# Side-chain replacements in a minibinder for a Pseudomonadaceae protein adenylyltransferase

The target was a protein adenylyltransferase from Pseudomonadaceae.

Target sequence: MAEPSDPPHGPGVDDHYYVAGYTVEDDPFVDANGVLLNNLGLTDTASLSVAEADLSSARLIELLENPIKGEFSLAHLCAIHGHIFQDVYPWAGQPRLVDTGKGDTMFLPHQLIEERFRGVTERLSRTRFLSDLHGDLEAFSNEAGTVFAEINHIHTFREGNGRTQREFLALLAARAGFEISWAGVSDRAMIEACAEARQLHEPSCRKLIRLIKLNATRLVTY

Starting binder sequence: MRRRFLRLALRYLGRIIERLRRMLAGMDRNASAGPKELMERIIEYLPRLRRKIRRKYLRRFRRER

Modelled complex:
């Protein structure tokens, strides 16, 4: 399960940009000024970011005690996002309907999300969702890192991907007998690791696999 | 490890509740009813969640003595 964590980003501006000819007017999850539609009546991104961090953290704490069960499908990922962000976003649990990028990374075209995530679920089924890797740190970190990189590239949601993906991965890690702590992993380290997996020249999951390996510990069975 | 997370959760929920109360108190009396009602429900709910977590924390503390 995911730890309660620091706010997802510093205050201020949504640093995603639209690609493939999309504009803010095409995005049903933002208002006319580009601020994410929210349940709080907030009209500036800085205020929204603060409230989002508090409200989503409260819902993540609920998952410590009652994780969301599912088949590790897109629907399962959406249920996790829906739970975490239900107090913040009216679109919580819904995949994005526009194409976006961040920094040097252009994320998967939104029309391909469902199909590509089906491939993730199929891949996971081959190890019975990592349970076949139980206790094997090397095999677990290799497979978890590869899957996490793919899920991050799919980038299912308009916002809230990081927390949702970490919870999804925590459920898989538990099946393999591991717990991952992200407390010592900076946002920059995570961004660099995910960017390595998608770079044009010599793409590699090496950094991401190493981050997982270094921060995974064996679960204590009681 | 689970006990460590429960203790952190209790502290964090306490801070969250206090910040949300301040946010609600600062909202314009003429502001939209929907956001205010949502905030009021959350502020009412979070102490119940905190008590649930506290009970689990105390059970773990007693068993580990």
């Amino acid at each position: 399960m995911a730890e309660p964590s620091d706010p997802p980003h510093g205050p201020g501006v949504d640093d995603h940009y639209y690609v493939a000819g999309y504009t803010v007017e095409d995005d049903p999850f933002v208002d006319a000024n580009g601020v994410l539609l929210n349940n709080l009546g907030l009209t500036d991104t800085a205020s929204l970011s603060v409230a989002e961090a508090d409200l989503s953290s409260a819902r993540l704490i609920e998952l410590l005690e009652n994780p969301i069960k599912g088949e590790f499908s897109l629907a399962h990922l959406c249920a996790i996002h829906g739970h975490i962000f239900q107090d913040v976003y009216p679109w919580a649990g819904q995949p994005r309907l526009v194409d976006t990028g961040k920094g040097d990374t252009m994320f998967l075209p939104h029309q391909l999300i469902e199909e590509r995530f089906r491939g993730v679920t199929e891949r996971l089924s081959r190890t019975r969702f990592l349970s076949d890797l139980h206790g094997d740190l090397e095999a677990f970190s290799n497979e978890a890192g590869t899957v996490f990189a793919e899920i991050n590239h799919i980038h299912t949601f308009r916002e809230g991907n990081g927390r949702t993906q970490r919870e999804f991965l925590a459920l898989l890690a538990a099946r393999a007998g591991f717990e991952i702590s992200w407390a010592g992993v900076s946002d920059r380290a995570m961004i660099e690791a995910c960017a390595e997996a998608r770079q044009l020249h010599e793409p590699s999951c090496r950094k991401l696999i190493r981050l997982i390996k270094l921060n995974a510990t064996r679960l204590v069975t009681y | 490890m689970r006990r460590r997370f429960l203790r952190l959760a209790l502290r964090y929920l306490g801070r969250i509740i206090e910040r949300l109360r301040r946010m609600l108190a600062g909202m314009d009396r003429n502001a939209s009813a929907g956001p205010k009602e949502l905030m009021e429900r959350i502020i009412e709910y979070l102490p119940r969640l905190r008590r649930k977590i506290r009970r689990k924390y105390l059970r773990r503390f007693r068993r580990e003595r």

All structures and binding outcomes described here were predicted by computation, not measured.

## Leu20Tyr + Tyr45Phe

Our calculations indicated that Leu20Tyr + Tyr45Phe favored complex formation, and the variant became the baseline. In the binder's first helix, Tyr20 kept leucine's contact with target Leu55 while adding packing and a hydrogen bond to Asp54. In the second helix, Phe45 gave up a hydrogen bond to target Glu62 but lay against both that residue and Arg59. Binder Tyr12 also gained a hydrogen bond to Asp54. Either replacement could have supplied the benefit.

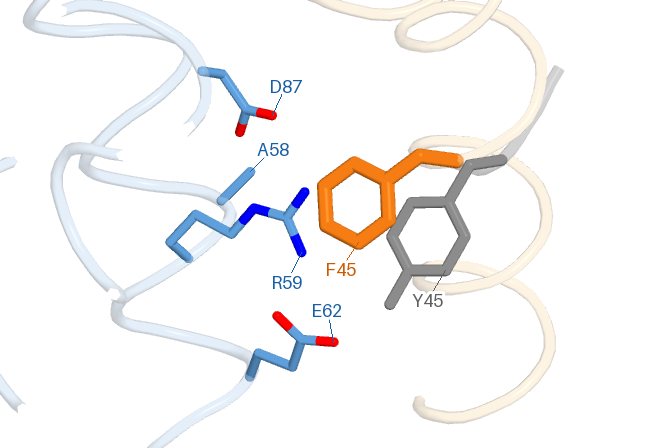
Tyr45Phe near target Ala58, Arg59, Glu62 and Asp87, with the old side chain gray, the new one orange and target residues blue. Dashes in these pictures mark polar contacts in a single prediction; only those that persist from model to model count as bonds in the text.

## Tyr12Phe

As I read the prediction, Tyr12Phe was a large gain for binding, and it was carried forward. This first-helix tyrosine had touched target Ser57 and hydrogen-bonded to Asp54. Phenylalanine lost the bond but spanned Asp54, Ser57 and Ile61. The site apparently valued a well-seated nonpolar ring above a hydroxyl, which is costly to strip of water.

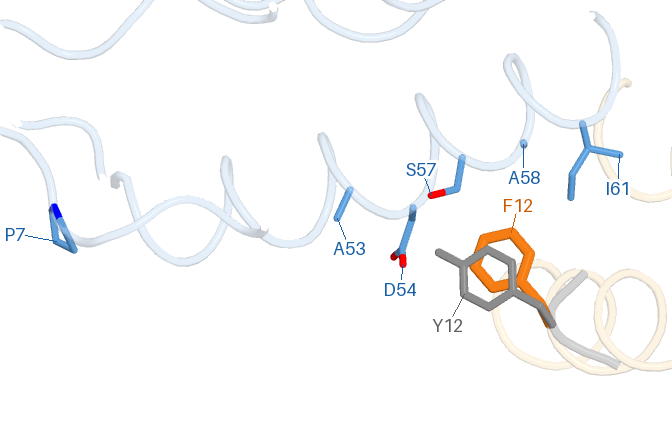
Tyr12Phe beside target Asp54, Ser57, Ala58 and Ile61.

## Arg21Ser + Ile53Leu

With Arg21Ser + Ile53Leu, predicted binding held steady, and the baseline stood. Binder position 21 had no lasting target contact in either form. In the second helix, Ile53 had rested on target Ile61 and Glu65, which leucine only grazed, suggesting that close packing here mattered little.

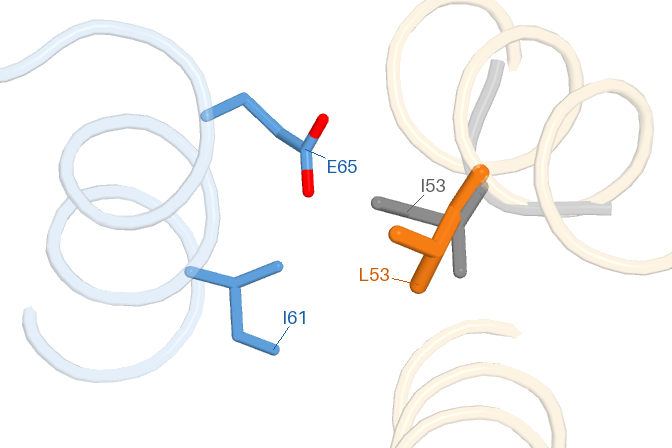
Ile53Leu near target Ile61 and Glu65.

## Arg63Ala

In our computational screen, Arg63Ala was predicted to leave binding essentially unchanged and was not kept. Neither side chain engaged the target from this late position in the second helix.

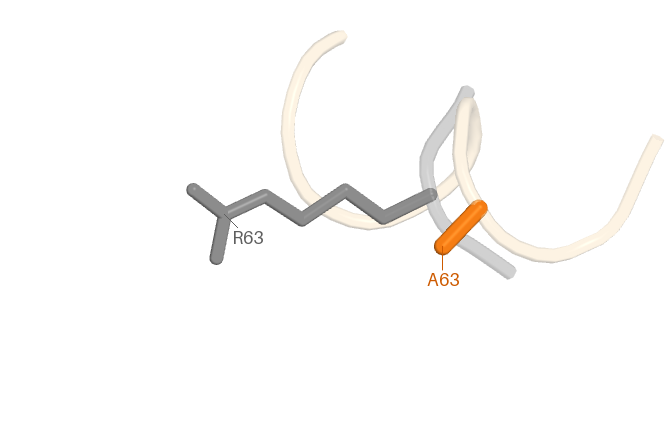
Arg63Ala, with no target residue close enough to draw.

## Ala9Ile + Tyr20Lys + Leu49Ser

Carrying Ala9Ile + Tyr20Lys + Leu49Ser, the modelled complex appeared far less stable than the baseline and had no reliable geometry. Previously, binder Ala9 had brushed target Ile61, Tyr20 had engaged Asp54 and Leu55, and Leu49 had covered Ala58, Ile61 and Glu62. Lysine and serine may have removed nonpolar packing from both helices, or isoleucine may have crowded the interface.

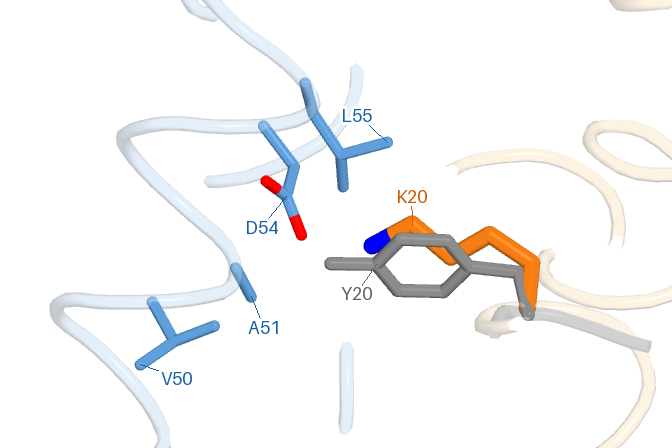
Tyr20Lys laid onto the earlier design's pose, near target Val50, Ala51, Asp54 and Leu55.

## Met39Pro

Met39Pro left the binder's predicted hold on the target much looser and was discarded. Methionine's faint contact with target Leu40 disappeared, as did the packing of binder Tyr20 on target Leu55. Proline lacks the amide hydrogen needed within a helix, so distortion of the second helix was a likelier cause than the loss of so slight a contact.

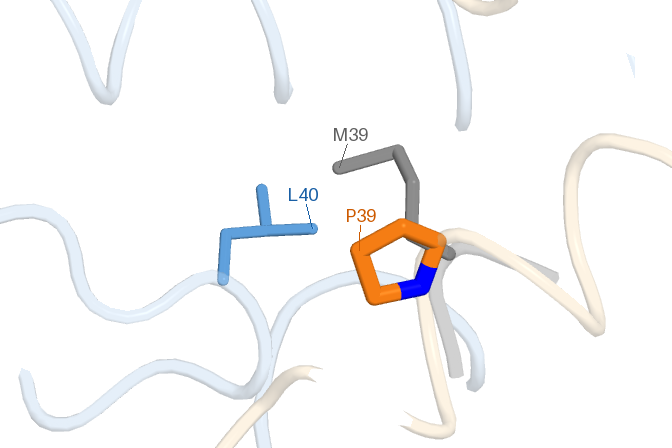
Met39Pro near target Leu40.

## Arg19Gly + Phe45His

Our calculations indicated that Arg19Gly + Phe45His strongly disfavored complex formation, leaving the binder's placement uncertain. In the baseline, Arg19 formed a salt bridge with target Asp54, and Phe45 lay against Arg59 and Glu62. Glycine removes the charge and tends to destabilize helices, while histidine offers a smaller, more polar ring. Either could have contributed.

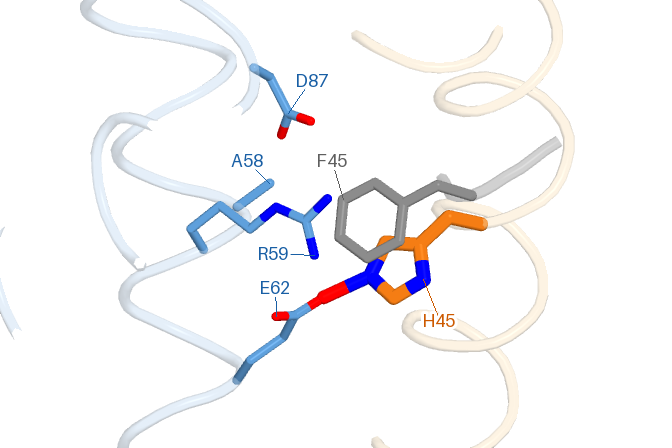
Phe45His near target Ala58, Arg59, Glu62 and Asp87.

## Arg54Lys

I read Arg54Lys as a non-event for predicted binding, and the baseline stayed. This second-helix replacement preserved the positive charge, and neither residue made steady contact with the target.

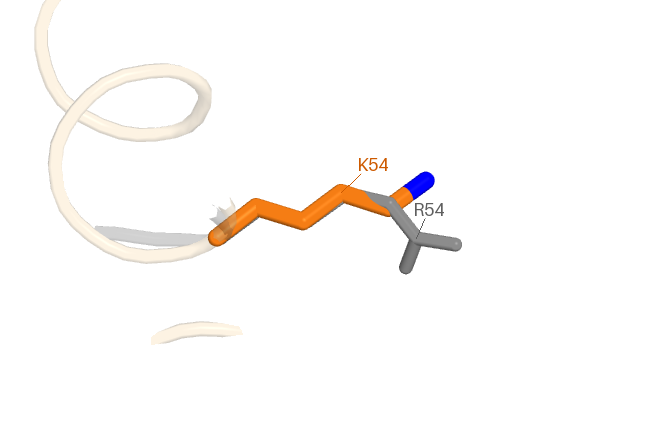
Arg54Lys, with no target residue within drawing range.

## Phe12Leu + Arg19Asn

With Phe12Leu + Arg19Asn, computed binding deteriorated sharply from the baseline. Leucine only skimmed target Ser57 and Ile61, where phenylalanine had packed, and no longer reached Asp54. The short, neutral asparagine could not replace arginine's salt bridge, and binder Tyr20 lost its hydrogen bond as well. The decline plausibly reflected this broad retreat from target Asp54.

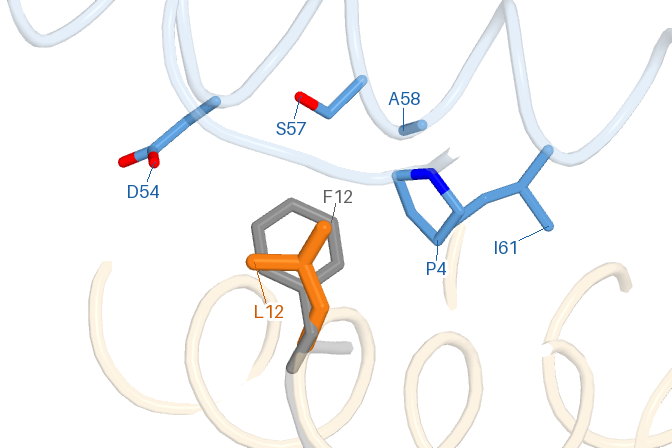
Phe12Leu beside target Asp54, Ser57, Ala58 and Ile61.

## Leu13Lys + Lys52Met + Lys56Leu

Leu13Lys + Lys52Met + Lys56Leu was predicted to weaken binding greatly, and no dependable arrangement emerged. Binder Leu13 had rested on target Ile61, Lys52 had lightly touched Glu65 and Asn66, and Lys56 had formed a salt bridge with Glu65. The replacements put a charge at a hydrophobic contact and withdrew two from beside an acid. Either mismatch might explain why the baseline prevailed.

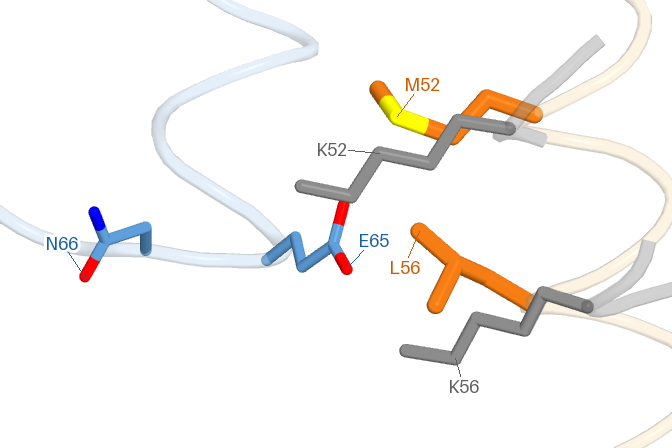
Lys56Leu and Lys52Met near target Glu65 and Asn66.

## Tyr20Ile + Ile42Arg

Carrying Tyr20Ile + Ile42Arg, the predicted complex appeared much less stable than the baseline. Ile20 retained target Leu55 but lost Asp54. In the second helix, Arg42 exchanged isoleucine's contact with Leu55 for one with target Asn39, and touched Asp87 without a salt bridge. Binder Phe12, Pro35 and Leu38 each lost a contact, although Phe45 gained some. Thinner nonpolar cover over Leu55 and the missing hydrogen bond to Asp54 were both possible causes.

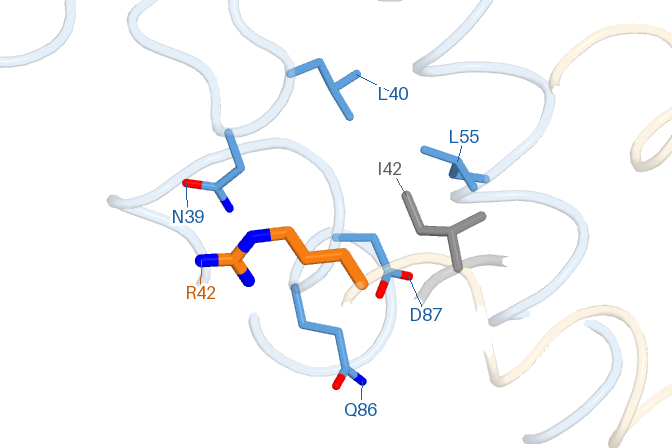
Ile42Arg among target Asn39, Leu40, Leu55, Gln86 and Asp87.

## Arg65Asn

Arg65Asn left the binder's modelled grip about as it was and was not adopted. This residue, at the binder's C-terminus, had no persistent target contact before or after.

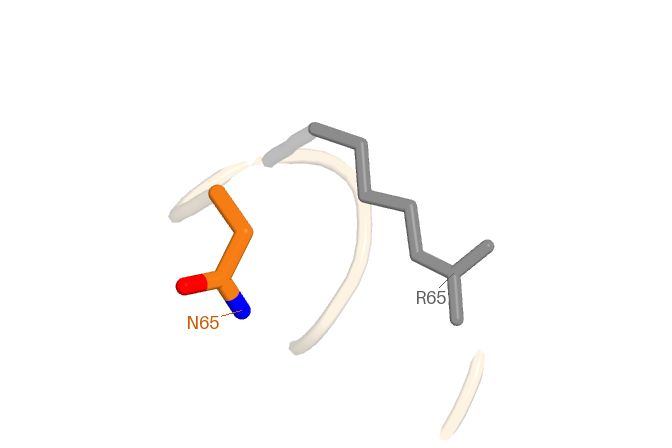
Arg65Asn, with no target residue near enough to show.

## Ile16Leu + Leu38Gln + Arg55Glu

Our calculations indicated that Ile16Leu + Leu38Gln + Arg55Glu favored complex formation, and all three entered the baseline. Leu16 lay against target Asp54 as isoleucine had, and binder position 55 remained out of contact. In the second helix, Gln38 preserved leucine's packing on the target loop residues Asn39 and Leu40, and also reached Asp87, hydrogen-bonding to its backbone. Binder Phe45 added a contact with target Ala58. The new hydrogen bond was an attractive explanation, but no variant isolated it.

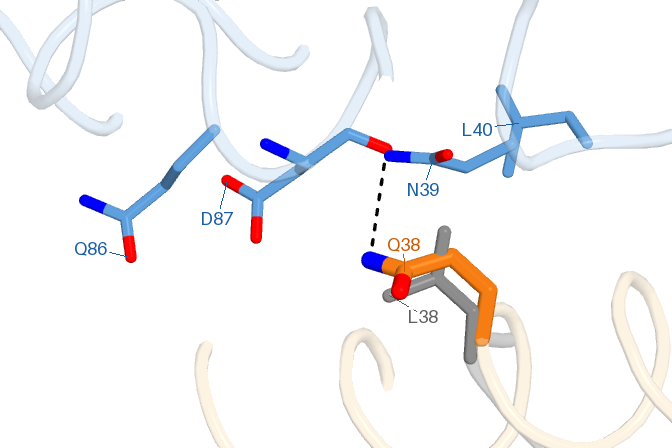
Leu38Gln near target Asn39, Leu40, Gln86 and Asp87.

## Pro35Lys + Leu46Tyr

To my eye, Pro35Lys + Leu46Tyr was a heavy loss for predicted binding, with no trustworthy placement of the binder. In the baseline's second helix, Pro35 nestled against target Leu40 and Gly41, while Leu46 just reached Ala58. A flexible, charged lysine may have suited the loop poorly, or the bulkier tyrosine may have disturbed helix packing.

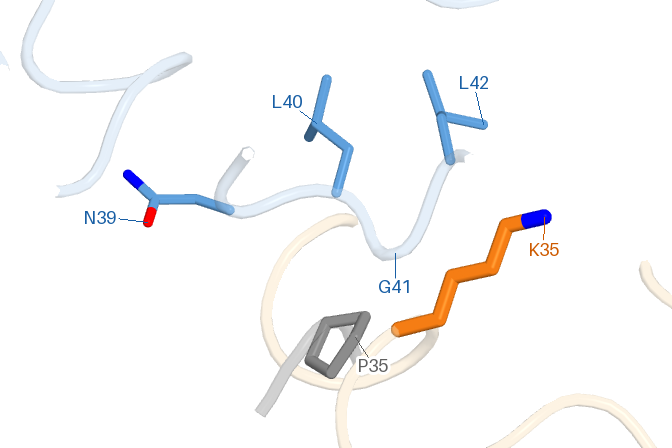
Pro35Lys beside target Asn39, Leu40, Gly41 and Leu42.

## Phe12Ala + Arg19Phe

With Phe12Ala + Arg19Phe, predicted binding fell below the baseline. Neither new side chain held a target contact, so the ring's packing and the salt bridge both vanished. Binder Leu13 also left target Ile61, and Tyr20 left Asp54. New contacts from binder Gln38 and Met39 apparently did not compensate. The contacts did not explain why this setback was milder than that of Phe12Leu + Arg19Asn, which was made on an earlier baseline.

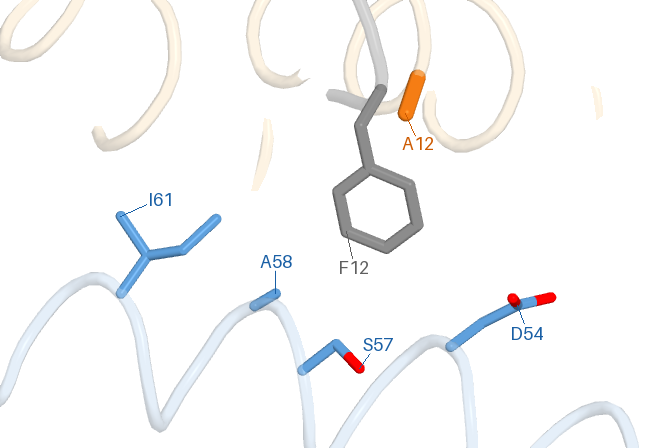
Phe12Ala beside target Asp54, Ser57, Ala58 and Ile61.

## The resulting design

The best design carried Tyr12Phe + Ile16Leu + Leu20Tyr + Leu38Gln + Tyr45Phe + Arg55Glu. It had a confidently modelled interface and was predicted to bind far better than the starting binder.

Final binder sequence: MRRRFLRLALRFLGRLIERYRRMLAGMDRNASAGPKEQMERIIEFLPRLRRKIREKYLRRFRRER

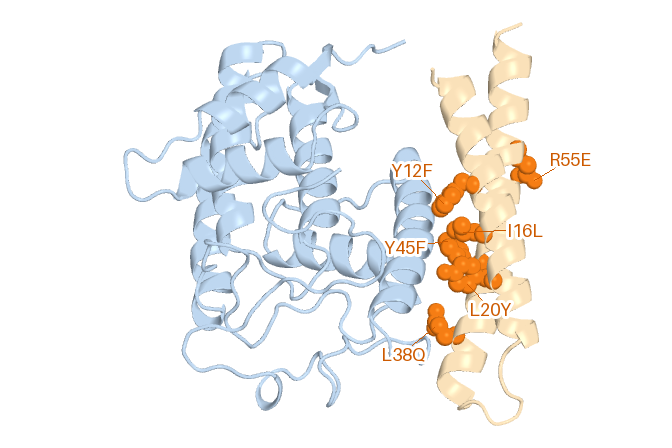
The final complex, with the target pale blue, the binder pale orange and side chains that differ from the start as orange spheres.

## What the target wanted from a binder

The predictions favored nonpolar packing along the target helix running from Asp54 to Glu65. The clearest preference was for phenylalanine over tyrosine at binder position 12, across target Asp54, Ser57 and Ile61. Evidence for the other interface preferences came from combined replacements. The best design placed binder Leu13 on target Ile61, Leu16 on Asp54, Ile42 on Leu55, and Phe45 and Leu49 around Ala58 and Glu62.

Polar partners complemented this packing. Binder Arg19 and Tyr20 supplied a positive charge and a hydrogen bond to target Asp54, and Lys56 paired with Glu65. At the target loop around Leu40, the favored arrangement was a compact Pro35 and a Gln38 able to reach the backbone of target Asp87.

The predictions argued against proline at binder position 39, and against combinations that shrank Phe12, removed the salt bridges or put polar side chains at nonpolar contacts. Replacing the noncontacting arginines at binder positions 21, 54, 63 and 65 made little predicted difference.